# Substitutions in a minibinder against fire ant venom allergen 2

The starting design was a 94-residue minibinder modelled with its first helix lying along venom allergen 2 of Solenopsis invicta.

Target sequence: DNKELKIIRKDVAECLRTLPKCGNQPDDPLARVDVWHCAMAKRGVYDNPDPAVIKERSMKMCTKIITDPANVENCKKVASRCVDRETQGPKSNRQKAVNIIGCALRAGVAETTVLARKK

Starting binder sequence: DKALLTEFVYKYLEFMNKADDLQDLIEKYPKDPDAAKYAKILDDIIDANFDEFVKVLKGPPSNIADKVADMQAAIDLVQKLVDEYEALAEARAS

Computed backbone of the complex, before any changes:
């Protein structure tokens, strides 16, 4: 458990340092869509563009970064809904992935993770 | 400054990983006579730095560079505790 969590924290931290900063981004760096997209992409969540695979990998990520069982189940529901919503239509695969993350952040999933929080 | 806040969050995530390193070490040697002492010290360090993290994100202060340095000091302290407990517990377990 802690091994994978440490890797994900490291990926988020590296994304924080490497992504450009601009004035219209949220003040909280962990509310940034680009940071979460960068970190999830590093974990291979979007390597296969098939929505079913993205959904499966996103739901698996919920179990790695959230410990409360009710919050895990909510994360899985949000991931499923956001993948279904944001993978329709002609957008690029990268834009679809960014939009999936935006959908999940608007649903408040980041607040339930243990990445920056004690249990 | 958004750059300093970003560095502060970077250091906090590094701190959390180091804290987990000490937690893992305590769980590896749970019967060591100092296990409870190190666990309490770690819990206190985590609580204090979590409280500071929340405070800084709520309202970034003018002295955020000092907060970045404080976070580095917290990382260094936990690393020192990891090194100490590892040496004690490994010697006693052998």
């Amino acid at each position: 458990d802690n091994k994978e969590l440490k890797i994900i924290r490291k990926d988020v931290a590296e994304c924080l340092r490497t992504l450009p900063k601009c004035g219209n981004q949220p003040d909280d760096p962990l509310a940034r869509v680009d940071v979460w997209h960068c970190a999830m992409a590093k974990r291979g969540v979007y390597d296969n563009p098939d929505p079913a695979v993205i959904k499966e990998r996103s739901m698996k990520m919920c179990t790695k970064i959230i410990t409360d069982p009710a919050n895990v189940e909510n994360c899985k529901k949000v991931a499923s809904r956001c993948v279904d919503r944001e993978t329709q239509g002609p957008k690029s695969n990268r834009q679809k992935a960014v939009n999936i993350i935006g959908c999940a952040l608007r649903a408040g999933v980041a607040e339930t993770t243990v990445l920056a929080r004690k249990k | 400054d958004k750059a300093l806040l970003t560095e502060f969050v970077y250091k906090y995530l590094e701190f959390m990983n180091k804290a987990d390193d000490l937690q893992d070490l305590i769980e590896k040697y749970p019967k060591d006579p100092d296990a409870a002492k190190y666990a309490k010290i770690l819990d206190d360090i985590i609580d204090a730095n979590f409280d500071e993290f929340v405070k800084v994100l709520k309202g970034p202060p003018s002295n955020i560079a000092d907060k970045v340095a404080d976070m580095q000091a917290a990382i260094d302290l936990v690393q020192k505790l990891v090194d100490e407990y590892e040496a004690l517990a490994e010697a006693r377990a052998s």

At one end of that helix, binder K2 reached a target loop. In the middle, binder L5, V9, Y10 and L13 covered a largely nonpolar surface including target V12, A13, L16, P29 and L30. Further along, binder N17, D20, D21 and D24 gathered around the positively charged target K6 and R9, while the second helix met the target's C-terminal tail.

However believable they seem, these structures and binding effects were computed, not measured. Each design was made from the running best and compared with it, and all substitutions were in the binder.

## K11D and D20G

This pair was far inferior to the start by the score. Binder K11 had sat near the like charge of target R17, and binder D20 had formed a salt bridge with target R9. The variant could not be placed reliably. Glycine removes the acid and tends to destabilize helices, a possible cause, but neither substitution was tested alone.

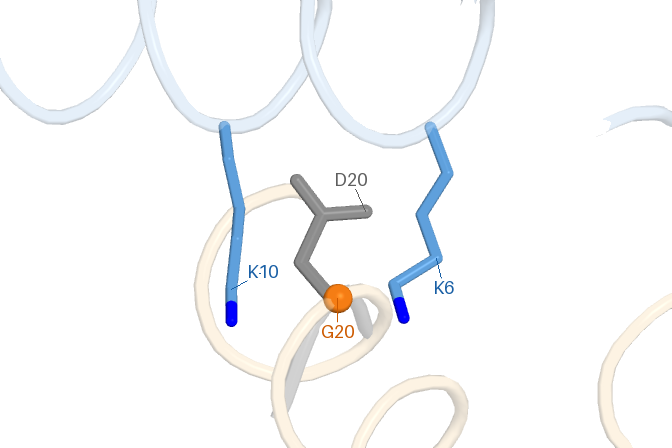
D20G near target K6 and K10, with the old binder laid onto the new pose (old side chain gray, new residue orange, target blue). Each close-up shows one of several predicted models, with close polar atoms joined by dashes; the text follows the consensus of the predictions, so the two can differ.

## K2R and E27N

Together, K2R and E27N were superior by the score and were carried forward. Lysine had hydrogen-bonded to the backbone of target Q25. Arginine kept that bond and also reached the target's C22 backbone, G23 and, through a salt bridge, D27. Binder position 27 made no lasting contact in either form, though its contribution could not be excluded.

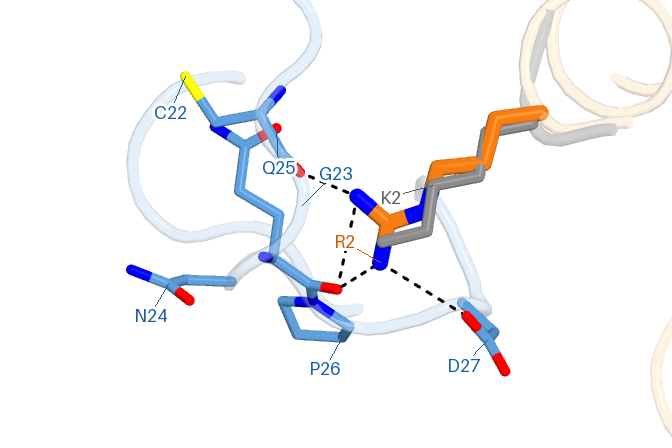
K2R beside the target segment from C22 to D27.

## R2H and N17D

By the score, R2H with N17D was far inferior. Binder R2 had held the target loop, and binder N17 had hydrogen-bonded to target R9 and the backbone of target K6. No dependable pose emerged to show what replaced those contacts.

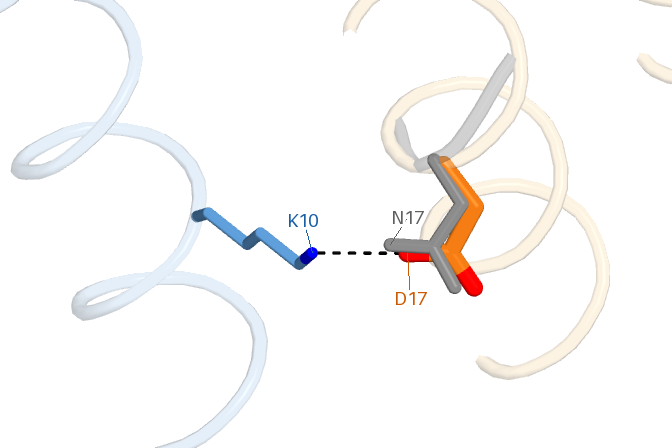
N17D near target K10, with the old binder laid onto the new pose.

## R2K, L4K and Y10S

These three left the score about level, so the running best stood. Binder K2 still paired with target D27, and binder K4 made no stable contact. Serine at position 10 gave up tyrosine's contacts with target E14 but hydrogen-bonded to the target's R17 and A13 backbone, so losses and gains may have balanced.

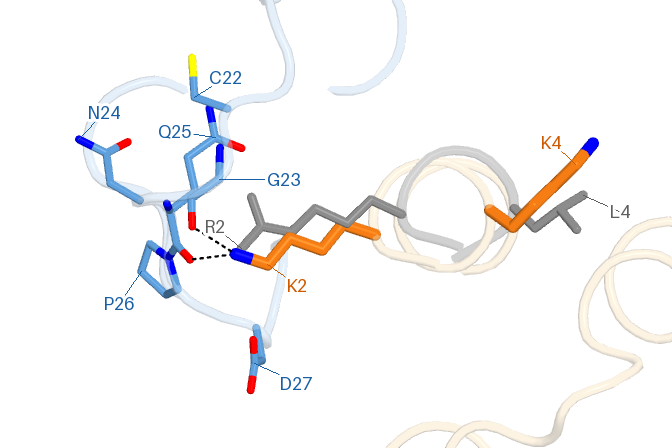
R2K and L4K with target residues C22 to D27.

## Y10I, Y12F and I46V

This combination proved superior by the score and became the running best. Isoleucine at position 10 traded tyrosine's hydrogen bonds for nonpolar contact with target L16, while staying against target A13 and R17. Binder F12, lacking a hydroxyl, lost the bond to the target A116 backbone and only grazed target L115. Binder position 46 shifted from target K118 to R117, and binder E14 replaced E7 as the salt-bridge partner of target R17. A better hydrophobic fit at position 10 may have helped, but the gain belonged to the trio.

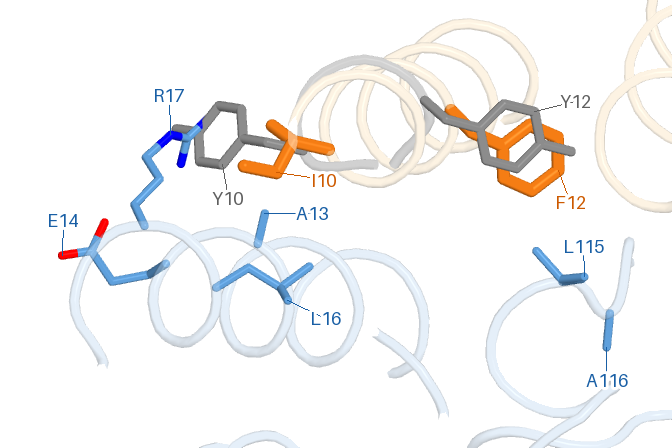
Y10I and Y12F with target A13, L16, R17, L115 and A116.

## A39Q

A39Q scored about the same as the running best and was not kept. Neither alanine nor glutamine at this second-helix position engaged the target consistently, which probably explains the indifference.

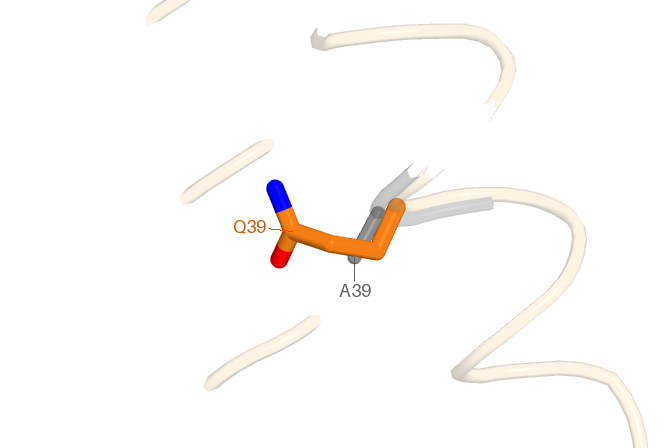
A39Q, with no target residue near enough to draw.

## R2W, I10W and N17Y

The design with these three aromatics was far inferior by the score. They replaced the partner of target D27, the side chain lying on target A13 and L16, and the amide bonded to target K6 and R9. The rings may have been too bulky, but the pose was too uncertain to tell.

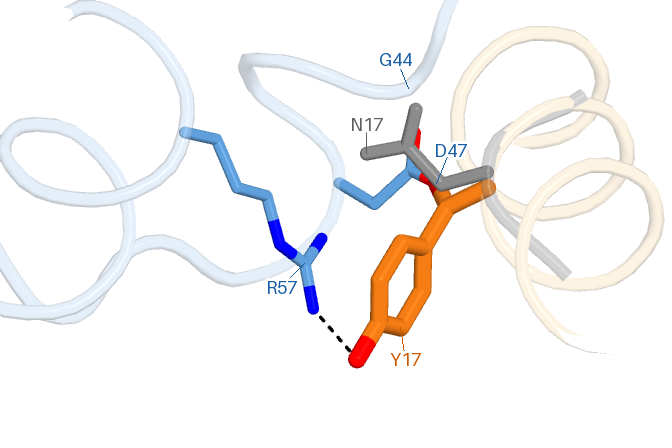
N17Y with target G44, D47 and R57, the old binder overlaid on the new pose.

## M16F and F53I

The score was essentially unchanged by M16F with F53I, and both were dropped. Phenylalanine at position 16 kept methionine's contact with target R9 and extended to target A116 and R117, whereas isoleucine at position 53 lost touch with target L115. The effects may have cancelled, or both may have been small.

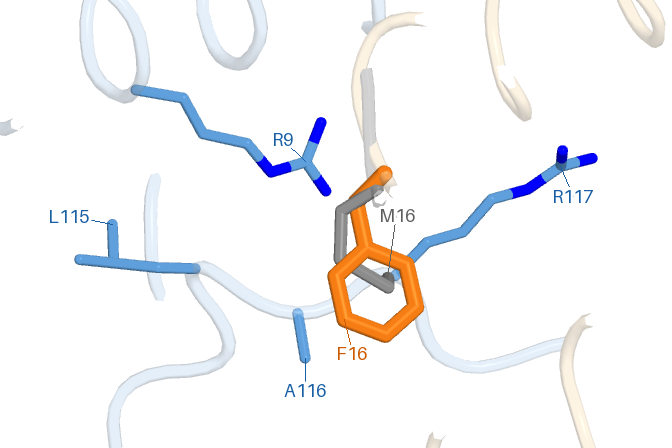
M16F among target R9, L115, A116 and R117.

## R2K and N17D

R2K with N17D came out far inferior by the score. Lysine still engaged the target loop and its D27. Aspartate formed salt bridges with target R9 and K10 but lost asparagine's bond to the target K6 backbone. An amide can donate a hydrogen bond to a backbone carbonyl, and a carboxylate cannot. Since R2K had been tolerated in another combination, N17D was the likelier cause, despite its attractive charge.

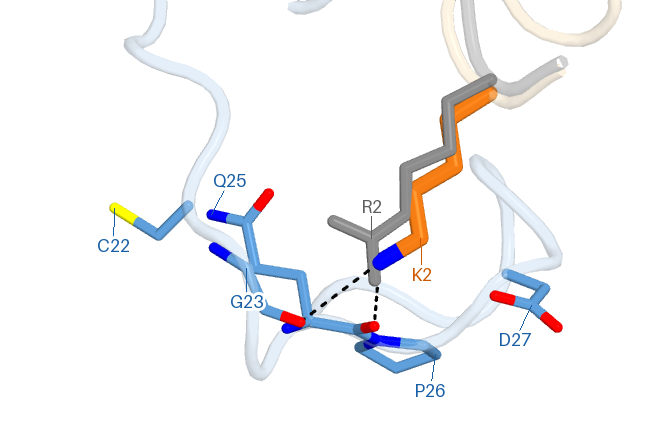
R2K beside target C22, G23, Q25 and D27.

## F53T

F53T was on a par with the running best by the score and was set aside. Phenylalanine on the second helix had rested against target L115, which threonine only brushed. A large ring seemed dispensable here.

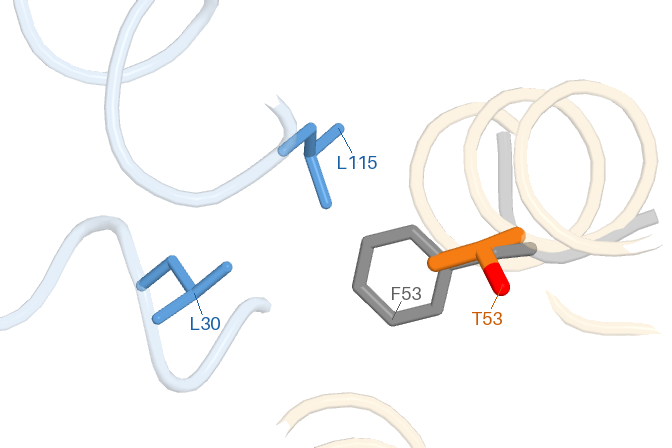
F53T with target L30 and L115.

## I10D and N17F

These two made a design far inferior by the score. The binder adopted another pose, in which aspartate lost isoleucine's contacts with target A13 and L16 and scarcely reached target R17. Phenylalanine lay against target K10, without asparagine's hydrogen bonds. Either the lost packing or the lost bonds could have been responsible.

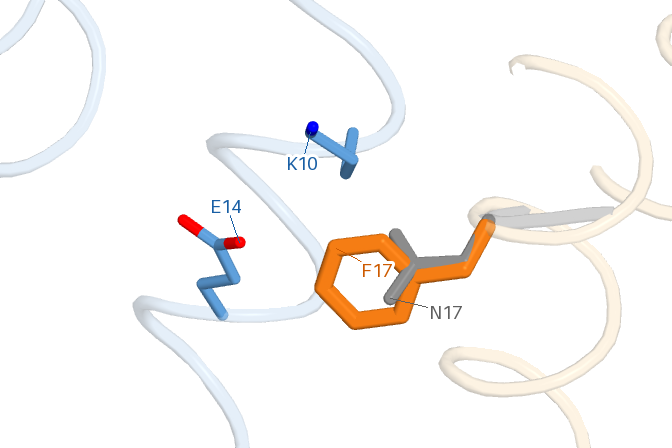
N17F near target K10 and E14, with the old binder superimposed on the new pose.

## I10S

On its own, I10S was inferior by the score. Serine hydrogen-bonded to the target's A13 backbone and R17, but no longer covered target L16 as isoleucine had. The new bonds apparently did not repay the lost nonpolar surface. Serine had earlier matched tyrosine within a combination, which suggested that isoleucine suited this patch better than either.

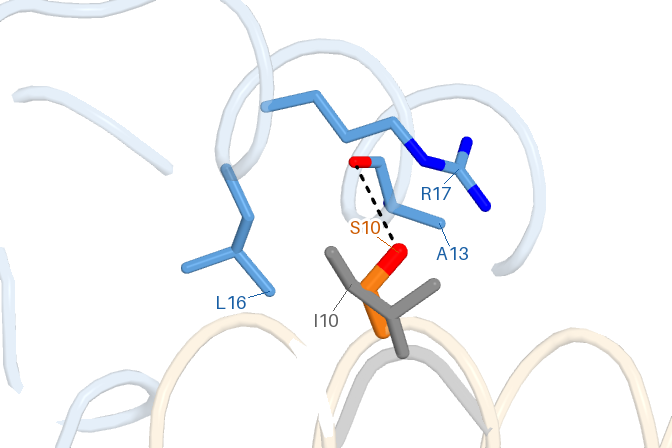
I10S facing target A13, L16 and R17.

## I10D and L42E

Adding these two acids gave a design far inferior by the score. In an altered pose, binder D10 paired with target R17, and position 42, previously without lasting contact, paired with target K6. Isoleucine's packing on target A13 and L16 was gone. Salt bridges gained in a different pose need not make up for the interface left behind.

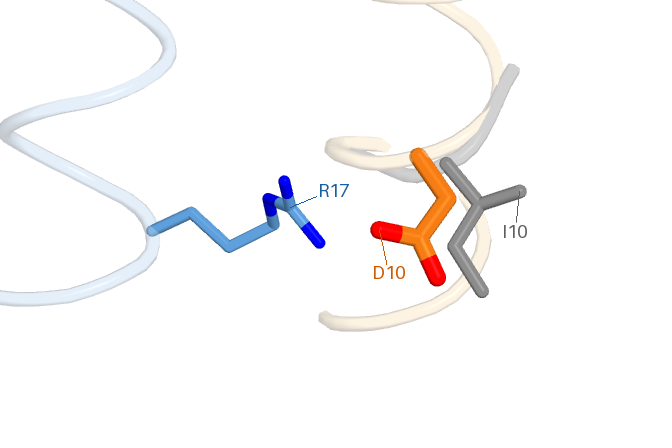
I10D beside target R17, with the old binder laid onto the new pose.

## R2K and F53I

R2K with F53I roughly tied the running best by the score and did not replace it. Lysine lost the bond to the target C22 backbone but retained target Q25 and D27. Isoleucine made only marginal contact with target L115, again suggesting that position 53 contributed little.

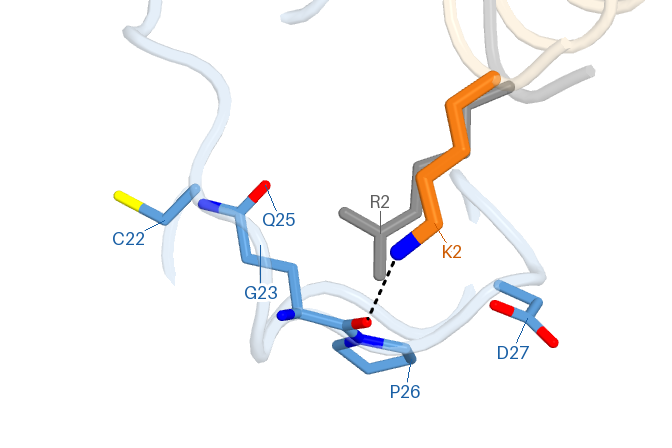
R2K with target C22, G23, Q25, P26 and D27.

## L13Y and L57Y

The double tyrosine design was far inferior by the score. Binder L13 had nestled among target R9, V12, A13 and V114, whereas tyrosine met target K10 and E14 in a changed pose. Binder position 57 moved from target D28 to target L16, P29 and R32. This design alone could not show which ring drove the rearrangement.

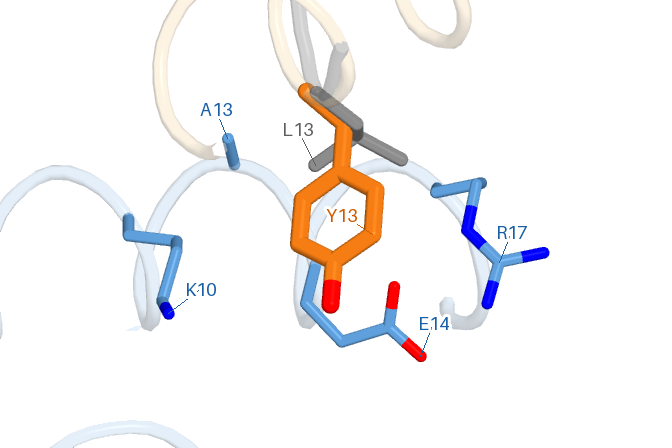
L13Y with target K10, A13, E14 and R17, the old binder overlaid on the new pose.

## R2N

The score hardly moved with R2N, and arginine stayed. Asparagine lay against target K21 and gave up the bonds to target C22, Q25 and D27. Those bonds were apparently not essential, which cautions against crediting the earlier gain from K2R and E27N to arginine alone.

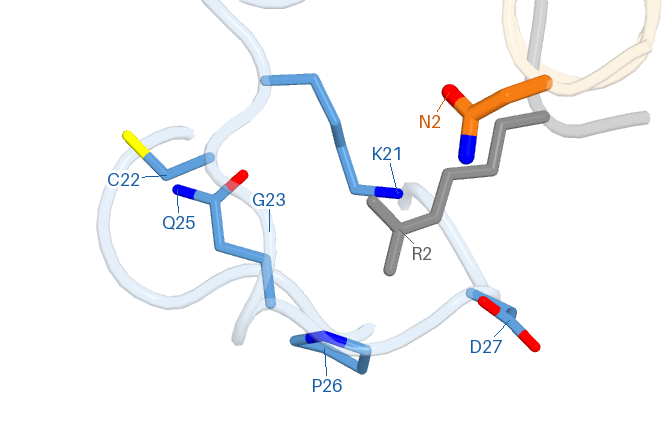
R2N near target K21, C22, Q25 and D27.

## L13Y

Even alone, L13Y was far inferior by the score. Leucine had fitted closely against target V12 and A13 at the centre of the interface, and with tyrosine no trustworthy pose was found. That space probably could not take a larger, rigid side chain with a polar tip.

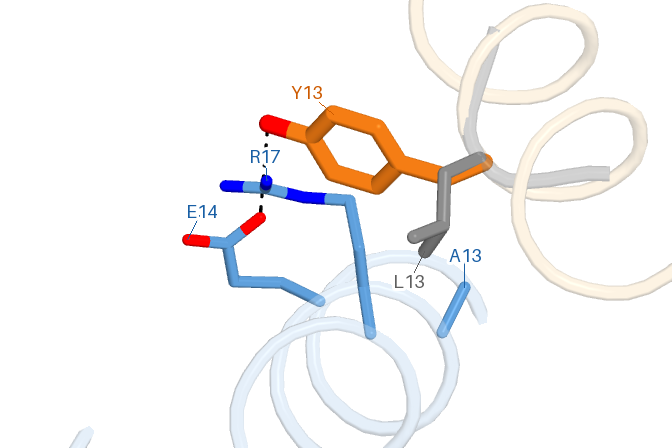
L13Y near target A13, E14 and R17, with the old binder superimposed on the new pose.

## R2K, A3E and V9T

This trio was comparable to the running best by the score and was not retained. Lysine bonded to the target loop's backbone without the salt bridge to target D27, while glutamate gained one with target K21. Threonine, close to valine in shape, kept contact with target P29 and L30, which may explain why it was tolerated.

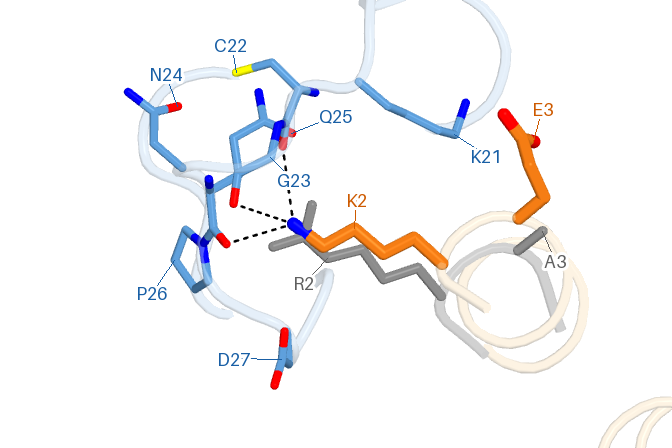
R2K and A3E along target residues K21 to D27.

## F50Q

F50Q was superior by the score and became the running best. Phenylalanine on the second helix had leaned on target L115. Glutamine preserved that contact and added a hydrogen bond to the same residue's backbone. Binder M16 and Q23 also gained contacts with target R117 and K119, respectively. An amide plausibly suited this tail because loops often leave backbone groups free for bonding.

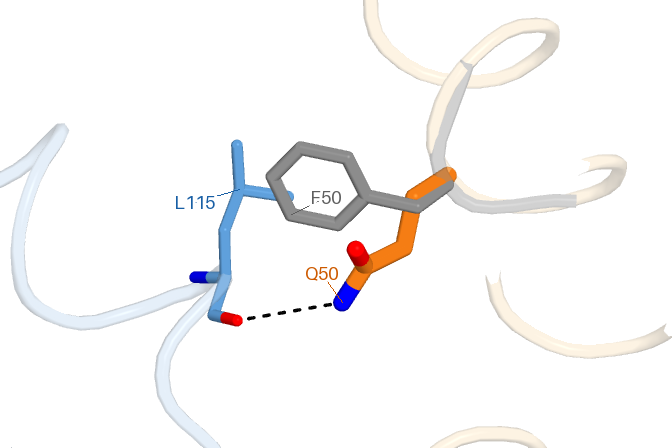
F50Q beside target L115.

## The resulting design

The overall best carried K2R, Y10I, Y12F, E27N, I46V and F50Q. It was far superior to the start by the score, and its interface was predicted with confidence.

Final binder sequence: DRALLTEFVIKFLEFMNKADDLQDLINKYPKDPDAAKYAKILDDIVDANQDEFVKVLKGPPSNIADKVADMQAAIDLVQKLVDEYEALAEARAS

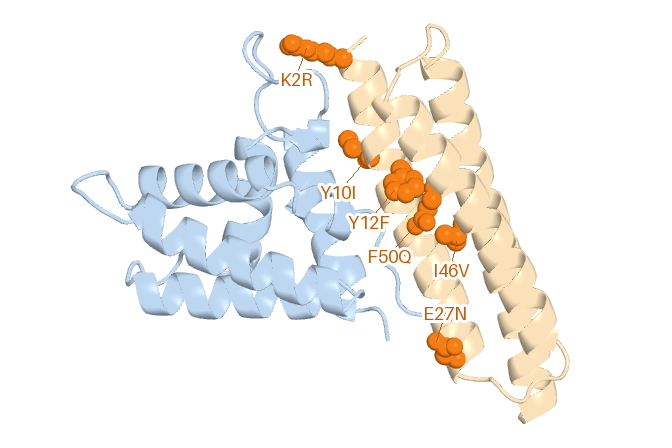
The whole final complex, with the target pale blue, the binder pale orange and side chains that differ from the start as orange spheres.

## What this target wants from a binder

The predictions favored a helix with an aliphatic centre: binder I10 against target A13 and L16, and binder L13 against target V12 and A13, flanked by binder L5 and V9 near target P29. Beside that centre, they favored a neutral amide at binder position 17, bonding to target R9 and the target K6 backbone. The best design also kept binder D20, D21 and D24 facing those basic residues, although their individual value was not isolated. At the target's tail, glutamine at binder position 50 was preferred to phenylalanine.

Binder positions 39 and 53 were permissive, and position 2 accepted arginine, lysine or asparagine. For predicted binding, the clearest things to avoid were tyrosine at position 13 and serine in place of I10. On evidence from combinations only, aspartate or tryptophan at position 10, aspartate or an aromatic at position 17, and K11D with D20G were also disfavored. Preserving the central packing and the amide at position 17 appeared to matter more than adding salt bridges.